# Edit by Edit: A Minibinder Against a Glutamate–tRNA Ligase Family Protein

The target is a glutamate–tRNA ligase family protein from Bacilli, possibly one domain of it.

Target sequence: GGEPYTIRMRVPENVTYEFEDLVRGPVTFESKDIGDWVLVKANGIPTYNYAVVLDDHFMEISHVFRGEEHLSNTPKQMMIFDAFGWEYPRFGHMTLIIN

Starting binder, the first running best: MTVTIAPEDAEKIRAALGDEPSSIGVAITLDRAPDDETAKRIQALVVDAMLAGGEEPELFEFRLKRVRPDGSRRYPQRVAGAPQRVVLLIQ

The predicted pose of the binder on its target:
Amino acid sequence: GGEPYTIRMRVPENVTYEFEDLVRGPVTFESKDIGDWVLVKANGIPTYNYAVVLDDHFMEISHVFRGEEHLSNTPKQMMIFDAFGWEYPRFGHMTLIIN
Amino acid sequence: MTVTIAPEDAEKIRAALGDEPSSIGVAITLDRAPDDETAKRIQALVVDAMLAGGEEPELFEFRLKRVRPDGSRRYPQRVAGAPQRVVLLIQ
Repeated sequence: GGEPYTIRMRVPENVTYEFEDLVRGPVTFESKDIGDWVLVKANGIPTYNYAVVLDDHFMEISHVFRGEEHLSNTPKQMMIFDAFGWEYPRFGHMTLIIN
Repeated sequence: MTVTIAPEDAEKIRAALGDEPSSIGVAITLDRAPDDETAKRIQALVVDAMLAGGEEPELFEFRLKRVRPDGSRRYPQRVAGAPQRVVLLIQ
């Protein structure tokens, strides 16, 4: 029996995250508005943004298109790509309605 | 069931994809995880809306992500010569 623990991403201070969204154009987020977040849960399972980055990288995804509600996930994913030294995919966020 | 993407957004997506080989991940939010049949229907509708009916069916690879009972993940093998691949990741 170990002592379970989480792995958290420490967000660098005073960093601006910028990318050219293929649909929305230039987008920026300030690191102060993101805050530290959980990367791996105590049970050893990656959280959503970490799992997605791993999937996208190992599946060699070149373009990521998402509903616009996912826009704010982008800087968290960029942090993960940066931590591994991986290149970003091209991002695009679209207005999507499912009835 | 219908899927609608703003036409201006779809035009920008197609322009960004161009003719180059690409692997496309798509993320959408649903209230509940769908069963396999429903997920395939949603995937087909999203691809049609995104590409505006200009798709080449044999050039797209569709994948529903599954986690094995031991928590491990399975990734599809890369298909040599496939110019475009679409992978749907449903929340």

Every structure and every outcome below is a prediction model's opinion of the interface, not a laboratory measurement.

## 1. I24→N + A27→E + R73→L

On the binder's strand 2, I24 packs against the target's F65, while A27 shares backbone hydrogen bonds with F65 and G67 and leans on R66. On strand 4, R73 forms a salt bridge with the target's D55. Would it be possible for you to tell me how predicted binding shifts, if at all, with this triple mutant?

It is predicted to shift downward, by a large margin. The model cannot settle on a placement for the mutant, so there are no new contacts to read. One plausible factor is that leucine has no charge to offer D55, but the three edits cannot be separated. The starting design stays the running best.

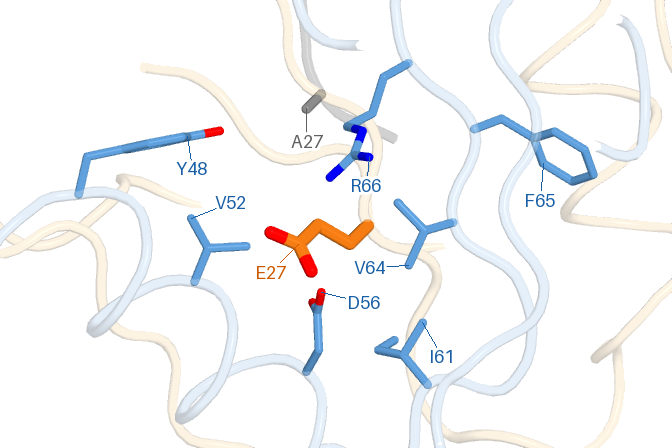
A27→E, with the variant laid onto the earlier design's pose: old side chain gray, new one orange, and target residues, including F65 and R66, blue. Only one of the repeated predictions is pictured each time, with dashes for its possible hydrogen bonds; the text follows the consensus of the predictions, so the two can differ.

## 2. R63→G

R63 sits on the binder's strand 3 and makes no lasting contact with the target. Is predicted binding to the target preserved, improved, or reduced following R63→G?

Reduced, and heavily, according to the model. G63 touches nothing either, yet the whole pose moves. The binder's G25 gains backbone hydrogen bonds to the target's S62, and V26 now rests on F65, but I5 leaves L96 and S23 leaves I61. The contacts do not explain why so remote an edit costs so much. The running best is unchanged.

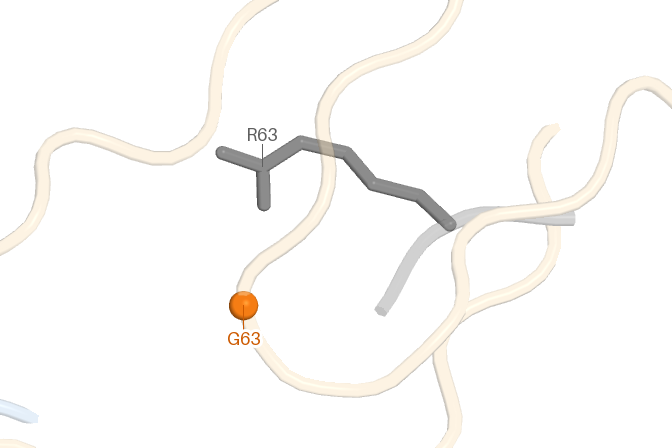
R63→G, with the old binder laid onto the new pose and no target residue close enough to be drawn.

## 3. I28→G + M50→F + R63→I

I28, on strand 2, packs on the target's L96. M50, on helix 2, packs on F65. R63 again has no steady partner. Is this mutant worth synthesizing if my goal is tighter predicted binding?

Probably not; it is predicted to bind worse. None of the three new residues holds a steady contact, and the shifted pose also costs A27 its packing on R66, T29 its hydrogen bond to H70 and Y75 its packing on D55. Glycine has no side chain to cover L96, which may contribute, though the blame is shared. The starting design remains the running best.

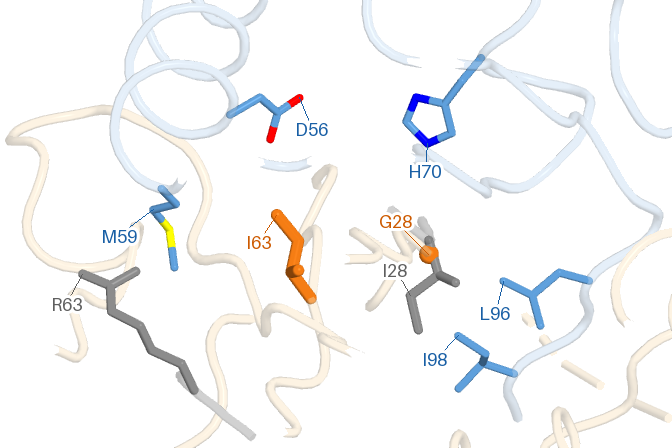
I28→G and R63→I, shown near target residues that include L96, I98 and M59.

## 4. D9→V + G25→H + V26→I

D9, on helix 1, packs on the target's V23 and M94, and its side chain hydrogen-bonds to the backbone of T95. On strand 2, G25 pairs backbone to backbone with H63 and F65, while V26 only grazes F65 and M94. Does this combination leave predicted binding unchanged?

No, predicted binding goes down, and far down. The binder adopts a different pose, in which H25 packs on the target's V52 while V9 and I26 find nothing steady. Valine's side chain cannot hydrogen-bond as aspartate's does, which may be part of the problem; the other two edits could matter as much. The running best stands.

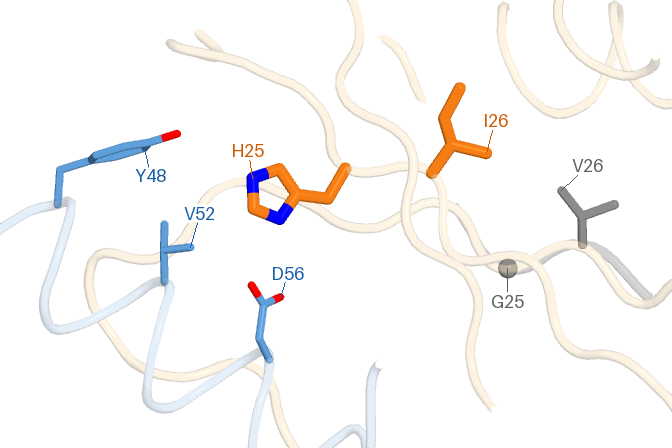
G25→H and V26→I, with the old binder laid onto the new pose, near the target's Y48, V52 and D56.

## 5. T2→S + S22→A + G25→L

T2, at the start of strand 1, hydrogen-bonds to the target's N99 through both backbone and side chain. S22 just brushes S62 and H63. G25 holds its backbone pairing with H63 and F65. Label this mutant as gain, loss, or neutral with respect to predicted binding.

Gain, in the model's view. S2 keeps both kinds of bond to N99, A22 still only brushes its neighbors, and L25 keeps the backbone pairing while adding packing on I61. Elsewhere, A6 now packs on T95 and L30 on I98, while I5 loses L96, A27 loses R66 and T29 loses its bond to E69. A greasy leucine beside a greasy isoleucine is a likely help, but the credit belongs to the trio. All three edits carry forward into a new running best.

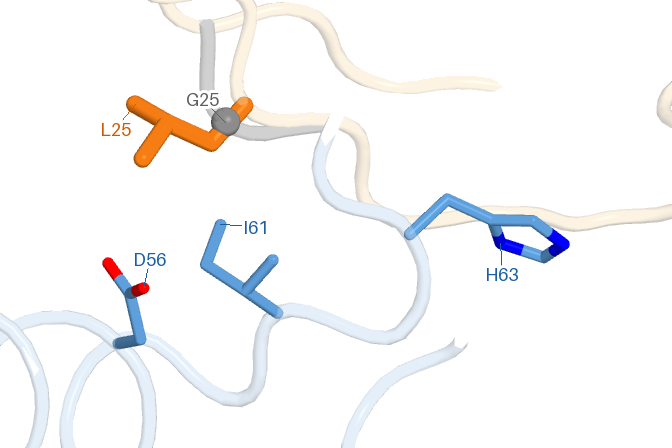
G25→L, shown beside the target's I61, H63 and D56.

## 6. K12→W

K12, on helix 1, packs on the target's V23 and hydrogen-bonds to that residue's backbone through its side chain. Would it be possible for you to tell me how predicted binding shifts, if at all, with the K12→W mutant?

It shifts sharply downward in the prediction. The model finds no placement it trusts, so W12's contacts cannot be described. Tryptophan is far bulkier than lysine and carries no charge, so it may simply not fit the same spot. The running best keeps K12.

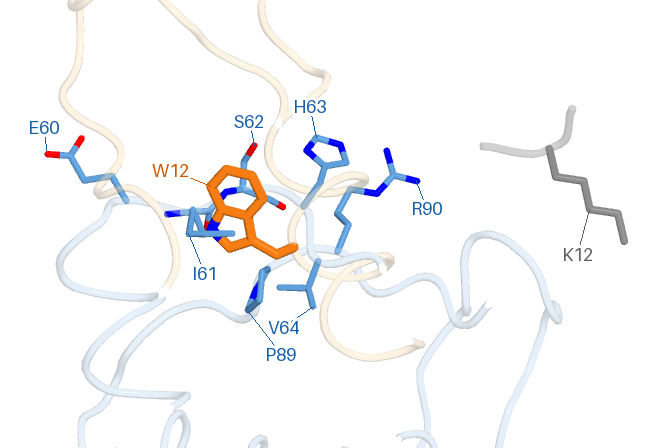
K12→W, with the variant laid onto the earlier design's pose, near target residues that include I61, H63 and R90.

## 7. I24→L + Y75→F + Q91→E

I24 packs on the target's F65. Y75, on strand 4, hydrogen-bonds to D55 and packs on D55, F58 and M59. Q91, at the end of strand 5, hydrogen-bonds to Y48 and packs on it. Is predicted binding to the target preserved, improved, or reduced following these edits?

Reduced, the model expects. L24 still covers F65 and E91 still holds Y48 both ways. F75, however, reaches only L54 and D55, and S23 drops its bond to the backbone of E60. Phenylalanine lacks tyrosine's hydroxyl, so losing the bond to D55 may contribute, though three edits share the result. The running best does not change.

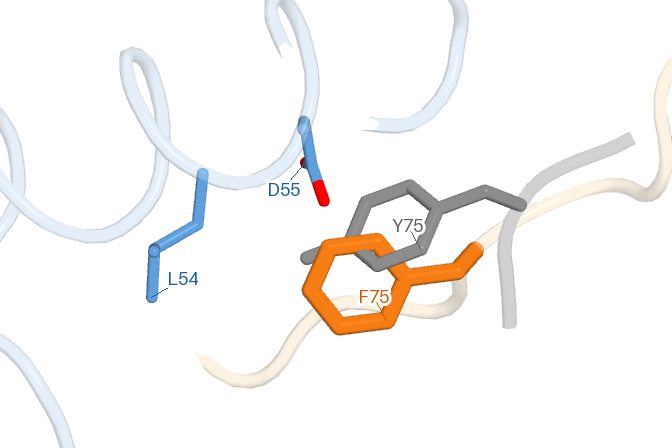
Y75→F, with the old binder laid onto the new pose, beside the target's L54 and D55.

## 8. Y75→W

Here Y75 changes alone, starting from the same contacts with the target's D55, F58 and M59. Is the Y75→W mutant worth synthesizing if my goal is tighter predicted binding?

Probably not; the model predicts much weaker binding. It gives no dependable pose, so what W75 touches is unknown. Tryptophan is larger than tyrosine, and this spot may not have room for it. The running best keeps its tyrosine.

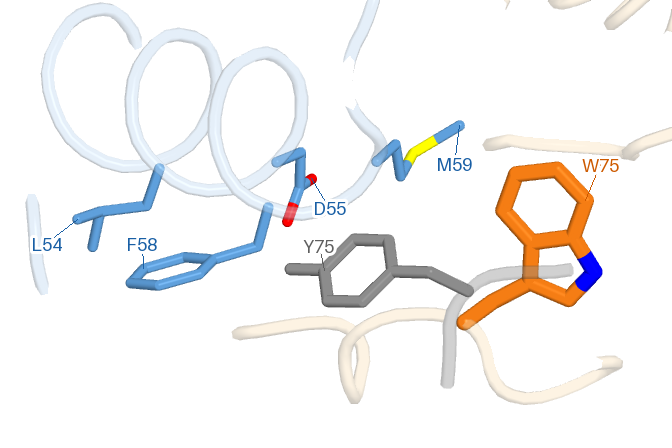
Y75→W, shown with the target's L54, D55, F58 and M59.

## 9. I5→T + L17→I + L25→Y

I5, on strand 1, packs on the target's M94. L17, on helix 1, packs on H63 and F65. L25 packs on I61 and pairs with the backbones of H63 and F65. Does this triple mutant leave predicted binding unchanged?

No, predicted binding goes down by a wide margin. T5 trades M94 for a hydrogen bond to the backbone of T95, I17 keeps F65 but loses H63, and Y25 keeps its pairing and packs on both I61 and V64. A27 gains R66 and R73 gains D55, but A6 loses its contacts with T95 and S23 its bond to E60. Polar threonine is a poorer match for greasy M94, one possible cause among three. The running best holds.

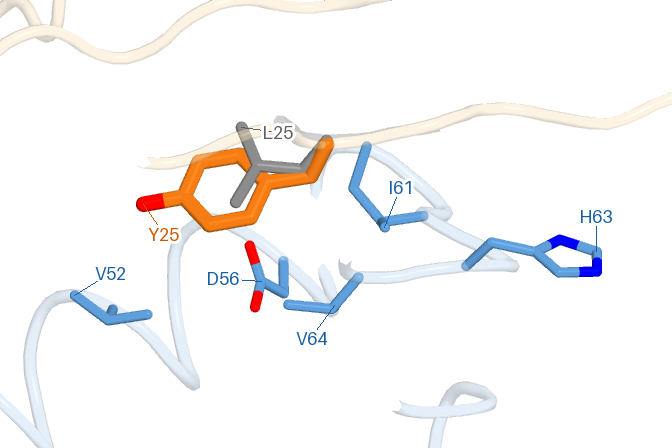
L25→Y, shown with target residues that include I61, H63 and V64.

## 10. S2→T + S23→P + R66→S

S2 hydrogen-bonds to the target's N99 through backbone and side chain. S23, on strand 2, bonds to the backbone of E60, packs on I61 and pairs with S62 and H63. R66, on strand 3, packs on V52 and forms salt bridges with D55 and D56. Label this mutant as gain, loss, or neutral with respect to predicted binding.

Loss, and a large one by prediction. No trustworthy pose emerges. Serine cannot replace arginine's charge opposite two aspartates, which may hurt, but nothing here isolates that edit. The running best stays put.

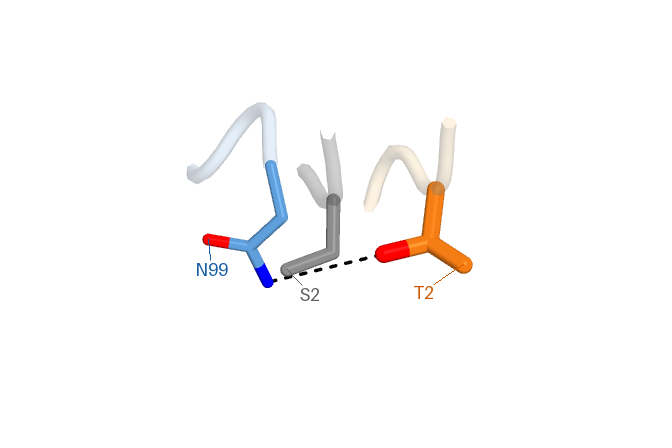
S2→T, shown beside the target's N99.

## 11. I28→R

I28 packs on the target's L96, and this time it changes alone. Would it be possible for you to tell me how predicted binding shifts, if at all, with the I28→R mutant?

It shifts strongly downward, the model predicts. R28 finds no steady partner and the pose moves: M1 picks up I98, while S23 loses its hydrogen bonds with E60 and S62. A charged side chain is a poor companion for greasy L96, which is a likely reason. The running best retains I28.

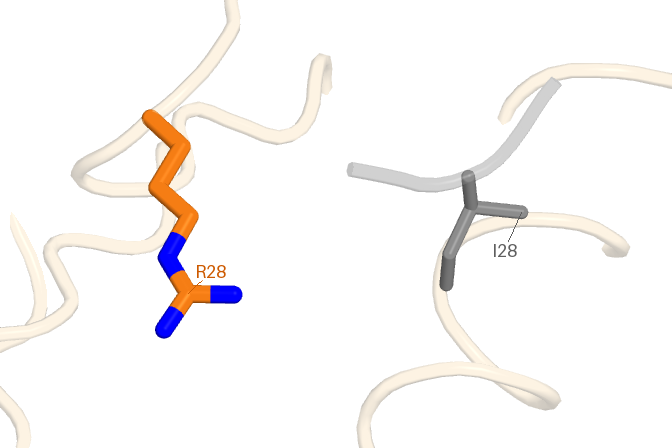
I28→R, with the old binder laid onto the new pose and no target residue close enough to be drawn.

## 12. T4→F + D9→F + A27→V

T4 pairs backbone to backbone with the target's I97. D9 packs on V23 and M94 and hydrogen-bonds to the backbone of T95. A27 pairs with F65 and G67. Is predicted binding to the target preserved, improved, or reduced following these edits?

Reduced, in the model's estimate. F4 now pairs with I98 and packs on it, F9 packs on M94 and L96, and V27 keeps F65, gains R66 and loses G67. The pose shifts, and S2 loses its backbone bond to N99 while A6 pairs with L96 instead of T95. F9 gains greasy contact but cannot replace aspartate's hydrogen bond, a possible cost within a shared result. The running best is unaltered.

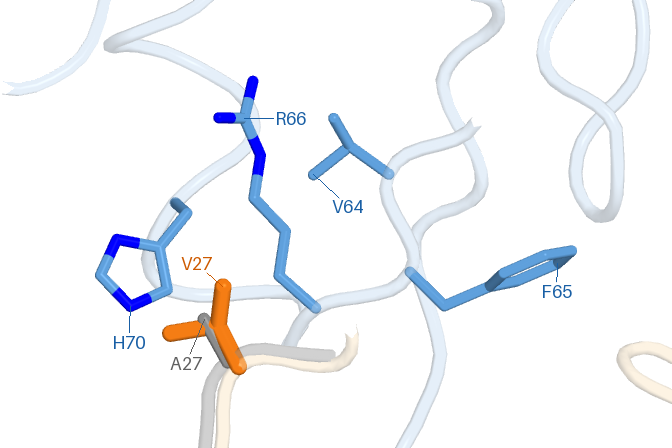
A27→V, shown with target residues that include V64, F65 and R66.

## 13. I13→Y

I13, on helix 1, packs into a greasy group on the target: V23, F65 and M94. Is the I13→Y mutant worth synthesizing if my goal is tighter predicted binding?

Probably not; predicted binding falls a long way. The model commits to no pose. Tyrosine is bigger than isoleucine and brings a polar hydroxyl, so it may suit this greasy setting badly. The running best keeps I13.

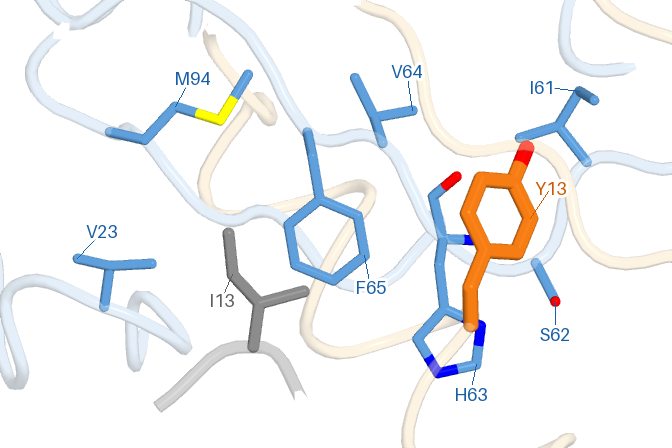
I13→Y, with the variant laid onto the earlier design's pose, near target residues that include V23, F65 and M94.

## 14. P76→F

P76, on strand 4, has no steady contact with the target. Does P76→F leave predicted binding unchanged?

No, predicted binding goes up. F76 does not touch the target either; the changes are around it. R68 and R74 now form salt bridges with D55, while R73 gives up its own, Y75 loses its hydrogen bond to D55 and S23 its bond to E60. The effect seems indirect, and the contacts do not show how F76 produces it. This edit joins the earlier three in a new running best.

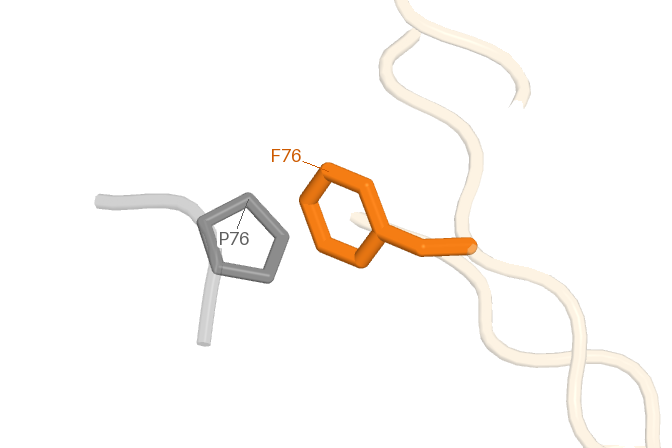
P76→F, with the old binder laid onto the new pose and no target residue close enough to be drawn.

## 15. S23→P

S23 now packs on the target's I61 and makes backbone hydrogen bonds with S62 and H63. Label the S23→P mutant as gain, loss, or neutral with respect to predicted binding.

Loss, and a large one in the prediction. P23 holds nothing steadily and the pose shifts. E20 and I24 move onto H63, I24 leaves F65, and L25 swaps its pairing with F65 for one with S62. Proline's backbone can form fewer hydrogen bonds, a likely reason in a strand that depends on them. The running best keeps S23.

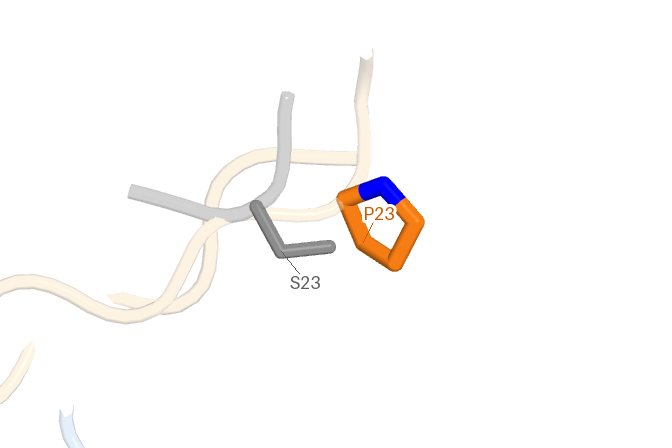
S23→P, with the old binder laid onto the new pose and no target residue close enough to be drawn.

## 16. I13→M

I13 still packs on the target's V23, F65 and M94. Would it be possible for you to tell me how predicted binding shifts, if at all, with the I13→M mutant?

It is predicted to shift downward. M13 keeps F65 and M94 but loses V23. Methionine is greasy too, but its longer, more flexible side chain may fill the spot less well. The running best is not replaced.

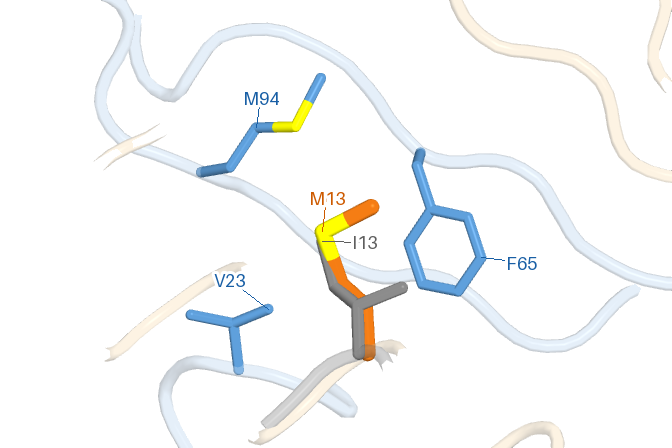
I13→M, shown with the target's V23, F65 and M94.

## The overall best

The leading design carries T2→S + S22→A + G25→L + P76→F, and is predicted to bind far better than the start.

Final binder: MSVTIAPEDAEKIRAALGDEPASILVAITLDRAPDDETAKRIQALVVDAMLAGGEEPELFEFRLKRVRPDGSRRYFQRVAGAPQRVVLLIQ

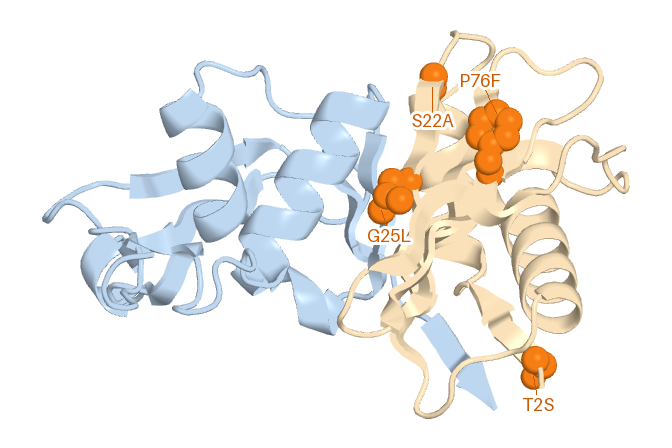
The whole final complex, with the target pale blue, the binder pale orange and the side chains that differ from the start as orange spheres.

## What this target wants from a binder

The predictions favor a compact greasy residue at binder position 13, against the target's V23, F65 and M94: isoleucine does better than methionine, and much better than tyrosine. Beside it, K12 looks worth keeping, since tryptophan alone is predicted to be costly there. D9 probably deserves its acidic side chain, which bonds to T95's backbone, though valine and phenylalanine were tried only alongside other edits.

Strand 2 seems to need an intact backbone along the target's S62, H63 and F65. Proline at 23 is predicted to be very damaging even alone. Position 28 disfavors arginine, and probably glycine, in the model's view. Leucine at 25 looks helpful beside I61, but it arrived with two other edits.

Facing the target's acidic D55 and D56, arginines make sense: R66, R68 and R74 all form salt bridges in the final model. Losing an arginine here coincided with poor predictions, but never in isolation. At 75, the predictions advise against tryptophan; tyrosine's hydrogen bond to D55 seems dispensable, since the final design lacks it.

Finally, residues that never touch the target still count. Glycine at 63 is predicted to be harmful and phenylalanine at 76 helpful, and the contacts explain neither.